The target is a bacterial SnoaL-like domain-containing protein. The site on it combines helical surface with neighbouring loops, and the binder is an antibody Fv made of VH and VL chains.

Target sequence: MNMNADGETAVGVVREFWRLMGTNDFHAVAAVLAEDFVLDWPQSNERIRGARNFAVLNSEYPAHGPWTFAIGRLVGGEGQAVSDVSVTDGVQQARAISFFTVVHRKITRIVEFWPEPYAAPYDRSHLVERID

Starting design: VH: EVQLVESGAEVKKPGSSVKVSCKASGGTSNFYFISWVRQAPGQGLEWMGRILVFYDTTRYAQKFQGRVTITADESTSTAYMELSSLRSEDTAVYYCARRDAKNKSPALDYWGQGTTVTVSS VL: QSALTQPASVSGSLGQSVTISCTGTSSNIGRNGVVSWYQQHPGKAPNLMIYDSNRASGVSNRFSGSKSGNTASLTISGLQAEDEADYYCSSFTLRRGRVFGGGTKLTVL

The two are predicted to dock like this:
């Protein structure tokens, strides 16, 4: 059994997932999703079950133009991968932090977070500095 | 080139039902939305609901929930809207409108010519 | 009563500019509402002109759309006789679905 091939395969499958997402043909993403696929959004306590519901949900989500997905980081190993992806429709800006489980070259599970900017809760500038 | 052709005008009695068809041609994808929008004489546009054709999933405007049924037959590229328990205020032109699911704007890109439905005794 | 408020009519002279407003709430226009504009000549189906700030294919650059807060605007510059029509704004959000404004009749003087 080649453990490196499974890790490299996981990154490869996730890269194809984001390429397919970038076509905005969310029906086509089923090509890399397992039959028992689920996507969890812990922040809203929701689960998408199956490629059909995934495609419908993404297709009906309102956008100002085509979604584009730019991979900032993608790391993986042992049938797992994590991506940090910048998402925009030309107006909205977001980041998706997604944890993938890949089995037999298909994604079986995604755990996905949509972090939002927030104001610092109090002045702590004596301990931190601005990034920009 | 997407074109939408609707069925012909209908005259109906109160209490009956009407089923309007919308045949799509010229497109290459089965992955699109068909919305139904009506316009009473001298009035504005009113969204009734939509169907995602490939998956047969529907959503209805609350006003029409329980009276409207939207279906599609993918083999003939035809969507249908059926409105039941007709009343005189349902007299209107009924439009179908298409949004390609790959175009992420929810704007309604293509419109049928409209079907006039008259409800009178 | 429309969920989106438009003036019932506007008018402008040939060659001038007019702006048609469309006012809603944070739940139907706001940040997440995608606003589109439709032109309808008498006896014809509506025709998509603008979605957000983008022109639909084949639409003259005399038409432009913008949004500020809960108000969307359609501006038509260089008015021509064929611009005389009814204009409808529409918004779509996941929560509310699609809603239309009441329509604005544009008269070209």
């Amino acid at each position: 059994m080649n453990m490196n091939a499974d890790g490299e395969t996981a990154v490869g499958v996730v890269r194809e997932f984001w390429r397919l997402m970038g076509t905005n043909d969310f029906h086509a993403v089923a090509a890399v999703l397992a039959e028992d696929f689920v996507l969890d959004w812990p922040q809203s306590n929701e689960r998408i079950r199956g490629a059909r519901n995934f495609a419908v949900l993404n297709s009906e989500y309102p956008a100002h133009g085509p979604w584009t997905f730019a991979i900032g980081r993608l790391v993986g190993g042992e049938g797992q991968a994590v991506s940090d992806v910048s998402v925009t429709d030309g107006v909205q800006q977001a980041r998706a932090i997604s944890f993938f489980t890949v089995v037999h070259r298909k994604i079986t599970r995604i755990v996905e977070f949509w972090p939002e900017p927030y104001a610092a809760p109090y002045d702590r500038s004596h301990l931190v500095e601005r990034i920009d | 080139e997407v074109q939408l052709v609707e069925s012909g005008a209908e005259v109906k009695k109160p209490g009956s039902s009407v089923k309007v068809s919308c045949k799509a041609s010229g497109g290459t994808s089965n992955f699109y939305f068909i919305s139904w929008v009506r316009q009473a004489p001298g009035q504005g546009l009113e969204w009734m609901g939509r169907i995602l054709v490939f998956y047969d999933t529907t959503r209805y405007a609350q006003k029409f929930q329980g009276r409207v049924t939207i279906t599609a037959d993918e083999s003939t590229s035809t969507a249908y809207m059926e409105l039941s328990s007709l009343r005189s205020e349902d007299t209107a032109v009924y439009y179908c409108a298409r949004r390609d699911a790959k175009n992420k704007s929810p704007a309604l890109d293509y419109w049928g010519q409209g079907t006039t439905v008259t409800v009178s005794s | 009563q429309s969920a989106l408020t438009q003036p019932a009519s506007v008018s402008g002279s040939l060659g001038q500019s007019v702006t048609i407003s469309c006012t809603g709430t944070s739940s139907n226009i706001g940040r997440n509402g995608v606003v589109s504009w439709y032109q309808q000549h008498p006896g014809k189906a509506p025709n998509l002109m603008i979605y957000d700030s983008n022109r639909a294919s084949g639409v003259s650059n005399r038409f432009s759309g913008s949004k500020s807060g809960n108000t969307a605007s359609l501006t038509i510059s260089g008015l021509q006789a064929e611009d005389e029509a009814d204009y409808y704004c529409s918004s779509f959000t996941l929560r509310r679905g699609r809603v239309f404004g009441g329509g604005t009749k544009l008269t070209v003087l």

Numbering runs sequentially along each chain, not by an antibody scheme. All structures and binding changes here come from computational prediction, not from experiment.

In the starting design, the first two VH CDR loops face target H27 and the helical stretch from R52 to E60. The third reaches toward target N24, F26 and W67, while VL covers the target loop from Y61 to H64. Each mutant is made from, and compared with, the current lead, which is initially the starting design.

The first mutant carries VH Y55E. This CDR-H2 tyrosine hydrogen-bonds to target H27, makes a backbone hydrogen bond to R52, and lies against R52, A55 and V56. The change is predicted to impair binding. No reliable pose emerges, but glutamate probably cannot cover the helix as a broad aromatic ring does.

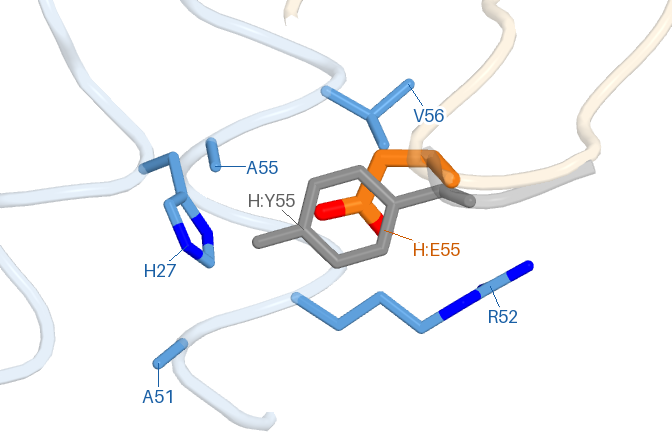
VH Y55E is overlaid on the lead's pose near target H27, R52, A55 and V56, with the old side chain gray, the new one orange and target residues blue. Each close-up shows one of several predicted models, with close polar atoms joined by dashes; the discussion ignores those that don't recur across predictions.

The next mutant pairs VH Y55D, at the same tyrosine, with VH K104Y, which replaces a CDR-H3 lysine resting on target N24, F26, P66 and W67. It is a poorer predicted binder. Its contacts are uncertain, and although losing the ring at VH 55 is a plausible cause, the two effects cannot be separated.

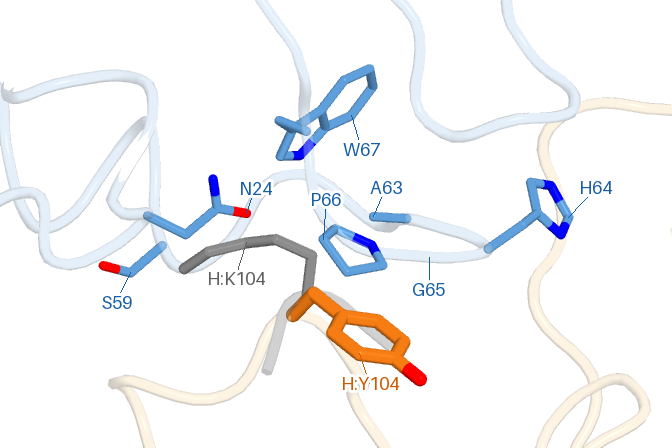
VH K104Y is shown with target N24, S59 and the loop from A63 to W67.

VH Y55T comes with VL N32H, where the CDR-L1 asparagine only grazes target P62 and Q92. The pair is predicted to bind worse and cannot be placed with confidence. Threonine retains a hydroxyl, but it is probably too short to reach target H27 as tyrosine does. The histidine's part is unknown.

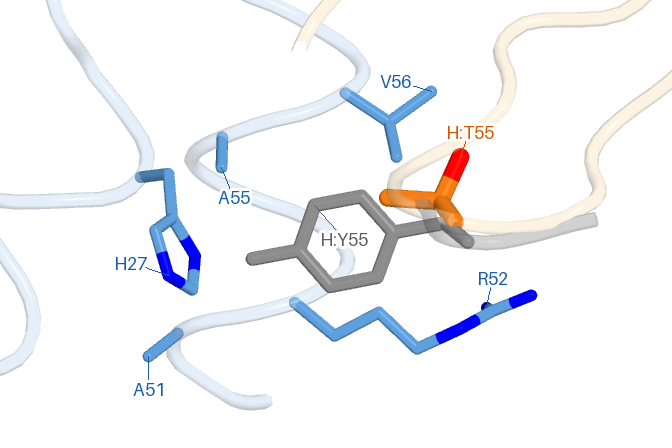
VH Y55T is overlaid on the lead's pose beside target H27, R52, A55 and V56.

VL D52L replaces a CDR-L2 aspartate that touches and hydrogen-bonds to target H64. This is predicted to impair binding. The new geometry is unresolved, but a leucine side chain cannot form hydrogen bonds, so the histidine probably loses a well-placed partner.

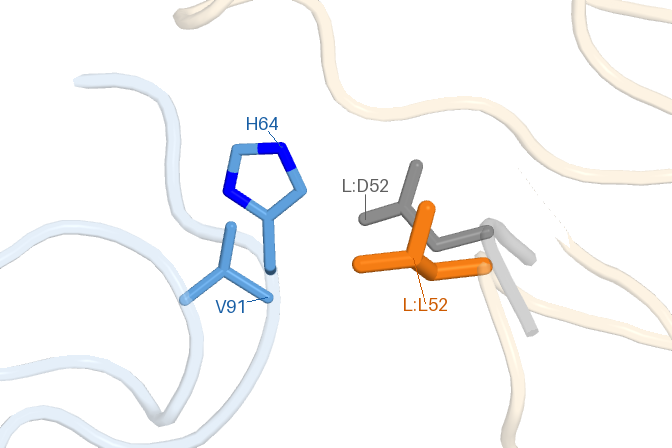
VL D52L is shown with target H64 and V91.

VH Y55Q puts a neutral amide in place of the ring spanning target H27 and the helix. The mutant is predicted to bind worse, with no dependable pose. Since glutamine and glutamate both fall short, the missing ring is a likelier explanation than negative charge alone.

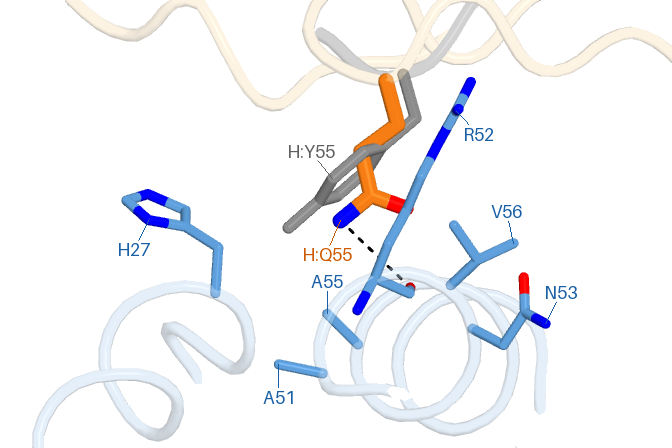
VH Y55Q appears among target H27, R52, A55 and V56.

VH S105G alters a CDR-H3 serine that brushes target A63, and the accompanying VL L94F alters a CDR-L3 leucine seated against target E60, Y61 and P62. Together they give a poorer predicted binder whose contacts cannot be assigned. Phenylalanine may crowd the leucine's niche, glycine may loosen CDR-H3, or both.

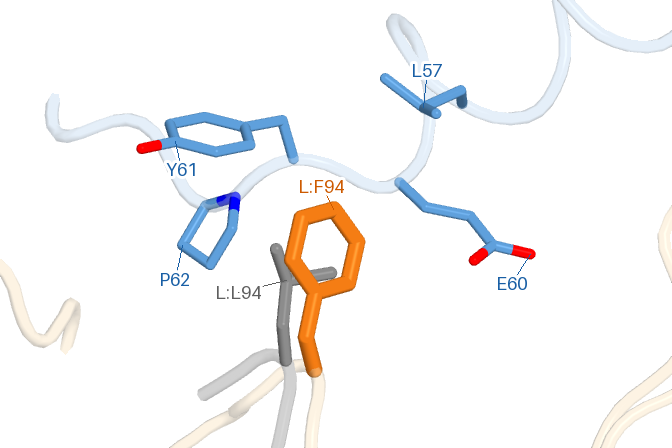
VL L94F is shown against target L57, E60, Y61 and P62.

VH K104R exchanges one positive side chain for another at the position touching target N24, F26, P66 and W67. The change is predicted to improve binding, and this mutant becomes the current lead. Arginine keeps those contacts, adds target S59 and G65, and hydrogen-bonds to the backbone of N58, S59 and Y61. Its own backbone also bonds to that of target A63. A guanidinium group suits exposed backbone carbonyls, though the gain may come from a closer seating of CDR-H3 against the target loop.

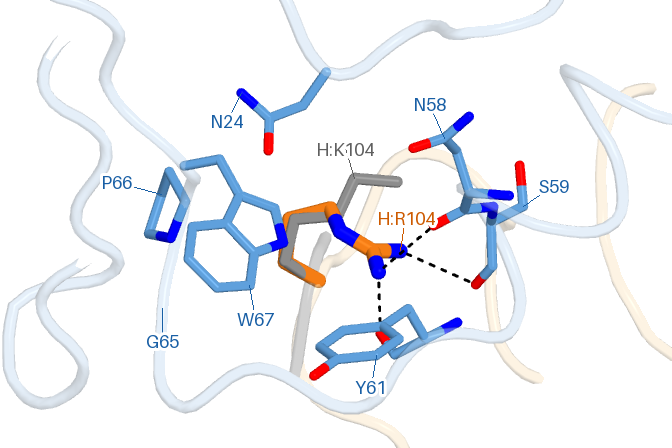
VH K104R is shown with target N24, N58, S59, Y61 and W67.

VH R104Q then swaps that arginine, with its network of backbone bonds, for a shorter, neutral residue. Predicted binding is essentially unchanged, and the lead keeps arginine. Glutamine loses the bonds to target N58, S59 and Y61, but still touches N24, G65 and P66 and retains the backbone pairing with A63. What arginine and glutamine share may therefore matter more than charge or the additional hydrogen bonds.

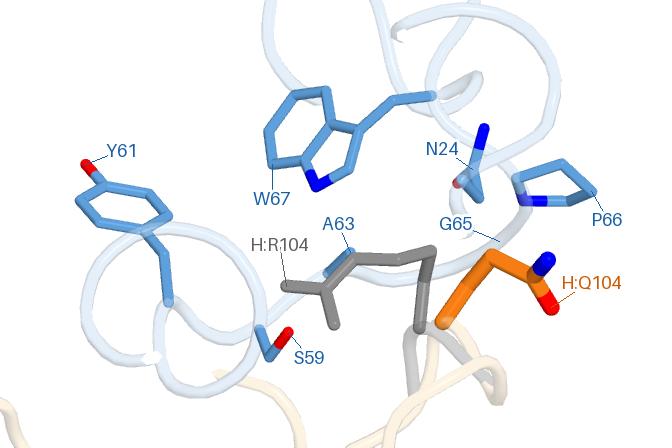
VH R104Q is shown near target N24, A63, G65 and P66.

VH F33Q replaces a CDR-H1 phenylalanine lying over target S59 and E60. The mutant is predicted to bind far worse. Without a trustworthy pose the reason is tentative: the ring may both cover the end of the helix and brace nearby CDR residues, which a flexible amide would do poorly.

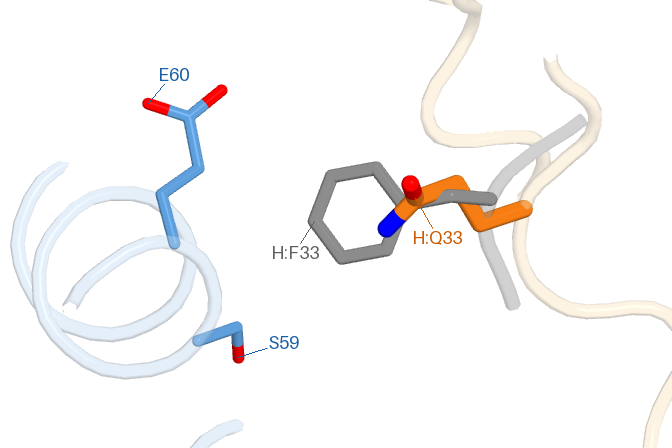
VH F33Q is overlaid on the lead's pose next to target S59 and E60.

VH R59E reverses the charge of a CDR-H2 arginine that forms a salt bridge with target E60. It is predicted to impair binding severely. The resulting arrangement is uncertain, but the change probably turns an attraction into repulsion between two carboxylates.

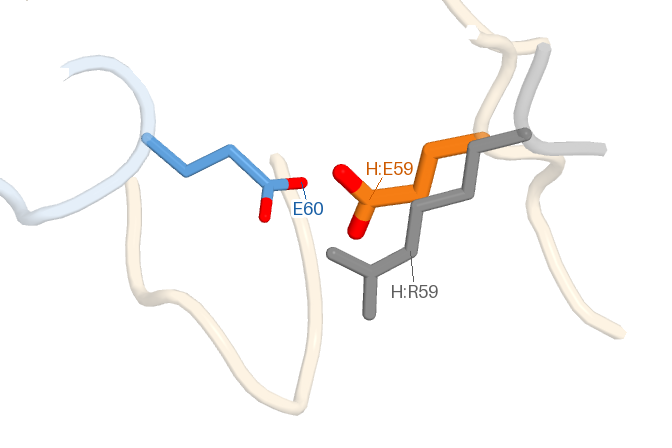
VH R59E is shown with target E60.

VL D52E lengthens the aspartate bonded to target H64, while VL F92Y adds a hydroxyl to a CDR-L3 ring in light contact with target E60 and P62. The combination is a much poorer predicted binder and has no well-defined pose. Both changes are conservative yet add bulk, so space here may be tight. Neither can be blamed individually.

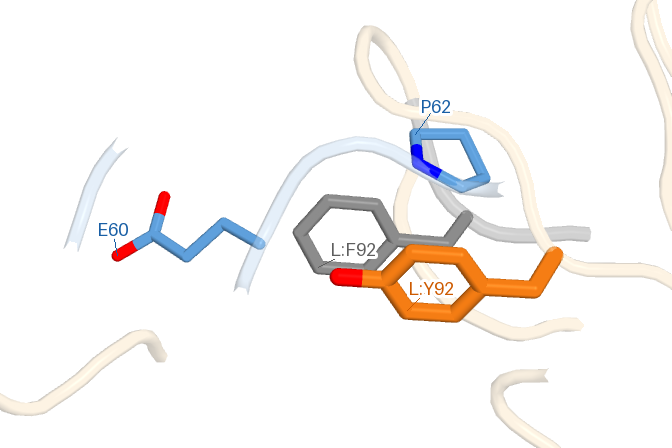
VL F92Y appears beside target E60 and P62.

VH F54V shrinks a CDR-H2 residue resting on target H27, and VH A101L enlarges a CDR-H3 residue that just reaches target N24 and S59. This mutant is predicted to bind much worse. Its contacts are unresolved, leaving lost packing at the histidine and crowding by leucine as possible causes.

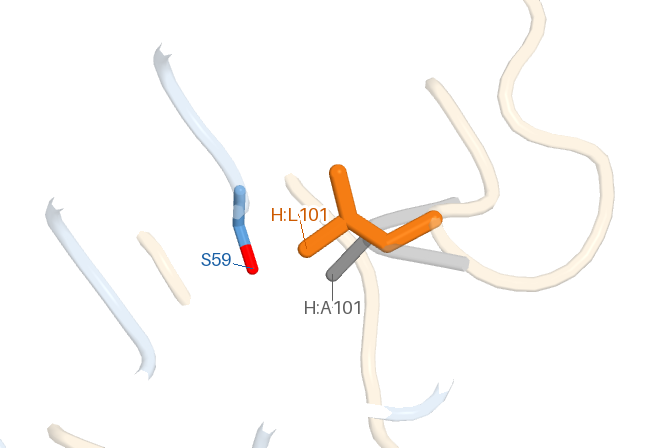
VH A101L is shown with target S59.

VH P106H replaces a CDR-H3 proline touching target P62, and VL R31P replaces a CDR-L1 arginine with no consistent target contact. The pair is predicted to improve binding, and both changes enter the current lead. Histidine lies against target E60 and P62 and hydrogen-bonds to the E60 backbone, while the backbone of VL P31 bonds to target H64. Neighbours adjust too. VH K102 takes over target N24 from VH R104, which gains contact with target Y61 and P62 but loses its bond to S59, and VH F33 loses contact with target E60. Either new hydrogen bond could help, as could a stiffer CDR-L1.

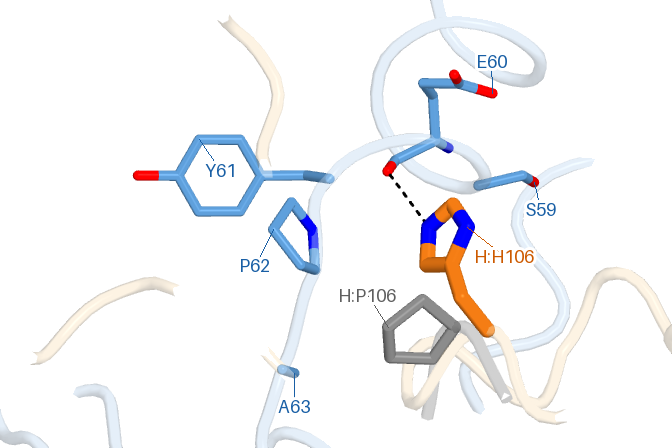
VH P106H is shown along target residues S59 to A63.

VH F31Q alters a CDR-H1 residue against target H27, and VH K102R alters a CDR-H3 residue against target N24 and D25. The result is a better predicted binder, so both are carried forward. The new side chains touch the same partners, so contacts do not explain the gain. Arginine may better complement the acidic D25 region, or glutamine may better suit a polar edge.

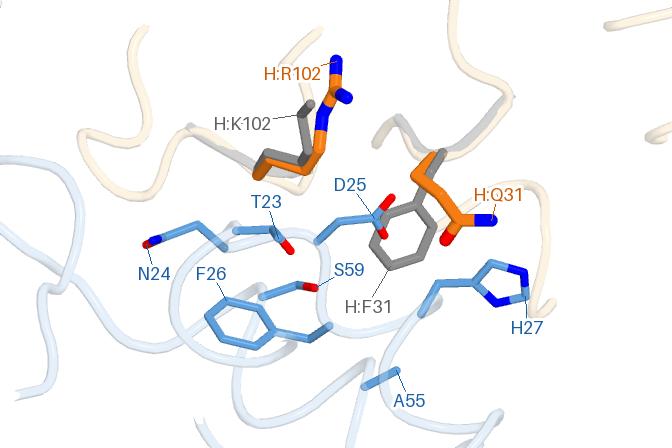
VH K102R and VH F31Q are shown with target T23 to H27, A55 and S59.

VH T57D introduces an acid at a CDR-H2 position touching target V56. The mutant is predicted to bind better and becomes the current lead. Aspartate makes the same contact. Attraction to nearby target R52 is a possible reason, although no salt bridge is seen.

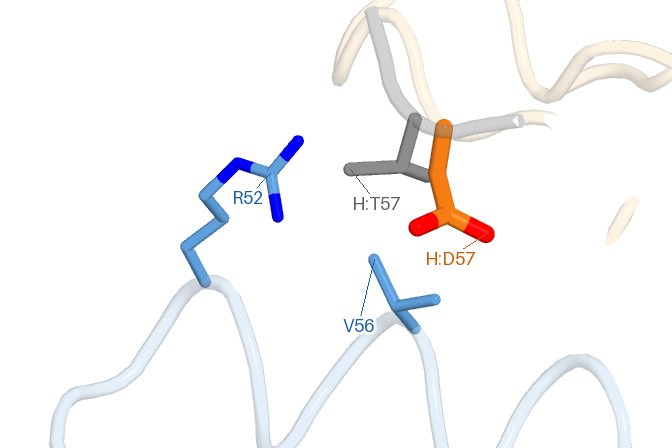
VH T57D appears with target R52 and V56.

VH Y55F removes the hydroxyl from the tyrosine bonded to target H27, and VH R59Y replaces the arginine paired with target E60. Together they are predicted to impair binding greatly. Phenylalanine preserves the helix packing and the backbone bond to target R52, and touches H27 without hydrogen-bonding to it. The new tyrosine hardly reaches target E60. Among other shifts, VH Q31 leaves target H27 to bond with D25, and VL N32 loses a hydrogen bond to target Q92. The lost salt bridge would fit the VH R59E result, but the missing hydroxyl may also count.

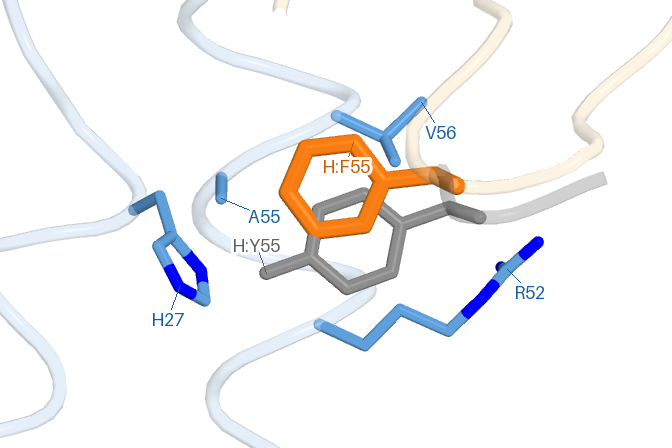
VH Y55F is shown among target H27, R52, A55 and V56.

VH D57V substitutes a hydrophobic side chain for the aspartate beside target V56. This is a far poorer predicted binder, so aspartate stays. Valine still touches V56, and that contact alone cannot explain the difference. The order of aspartate, then threonine, then valine suggests that polarity, and perhaps negative charge, suits this position.

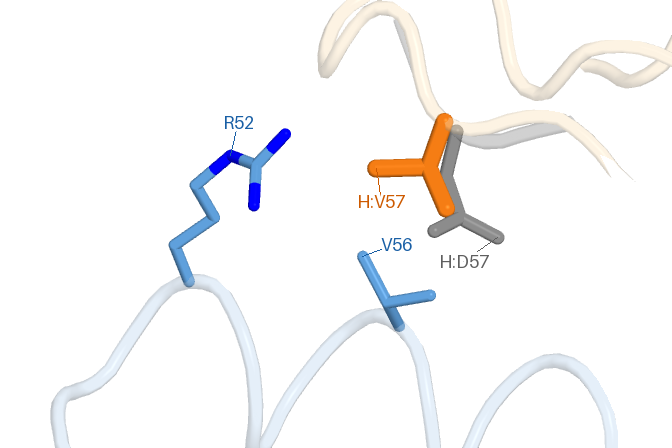
VH D57V is shown with target R52 and V56.

The best design overall carries VH F31Q, T57D, K102R, K104R and P106H together with VL R31P, and it is predicted to bind far better than the starting design, with a confidently modelled interface.

Final design: VH: EVQLVESGAEVKKPGSSVKVSCKASGGTSNQYFISWVRQAPGQGLEWMGRILVFYDDTRYAQKFQGRVTITADESTSTAYMELSSLRSEDTAVYYCARRDARNRSHALDYWGQGTTVTVSS VL: QSALTQPASVSGSLGQSVTISCTGTSSNIGPNGVVSWYQQHPGKAPNLMIYDSNRASGVSNRFSGSKSGNTASLTISGLQAEDEADYYCSSFTLRRGRVFGGGTKLTVL

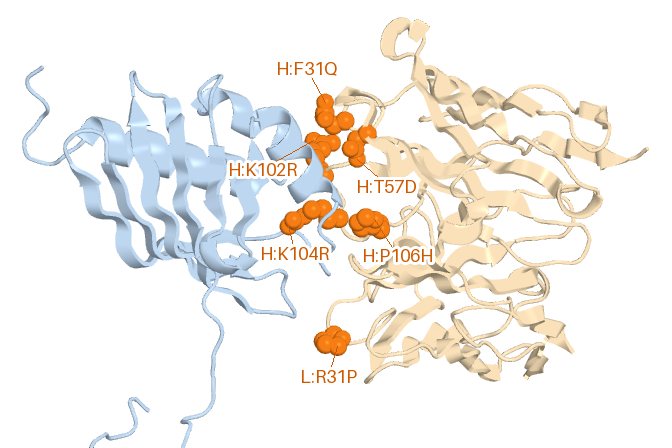
The whole final complex shows the target in pale blue and the binder in pale orange, with side chains that differ from the start as orange spheres.

On the target's helical surface, the predictions favor aromatic cover supported by charge: tyrosine at VH 55 across target H27 and the helix, phenylalanine at VH 33 over target S59, aspartate at VH 57, and arginine at VH 59, which joins VH R50 in pairing with target E60. Along the target stretch from E60 to H64, they favor hydrogen bonding, with arginine or glutamine at VH 104 and aspartate at VL 52. VH H106 with VL P31, and VH Q31 with VH R102, are favored as pairs whose members remain unseparated.

The predictions argue against non-aromatic polar residues at VH 33 or 55, an acid at VH 59, and hydrophobic replacements at VH 57 or VL 52. More tentatively, because these changes come only in combination, they discourage shrinking VH F54 or adding bulk at VH 101, VL 92 and VL 94.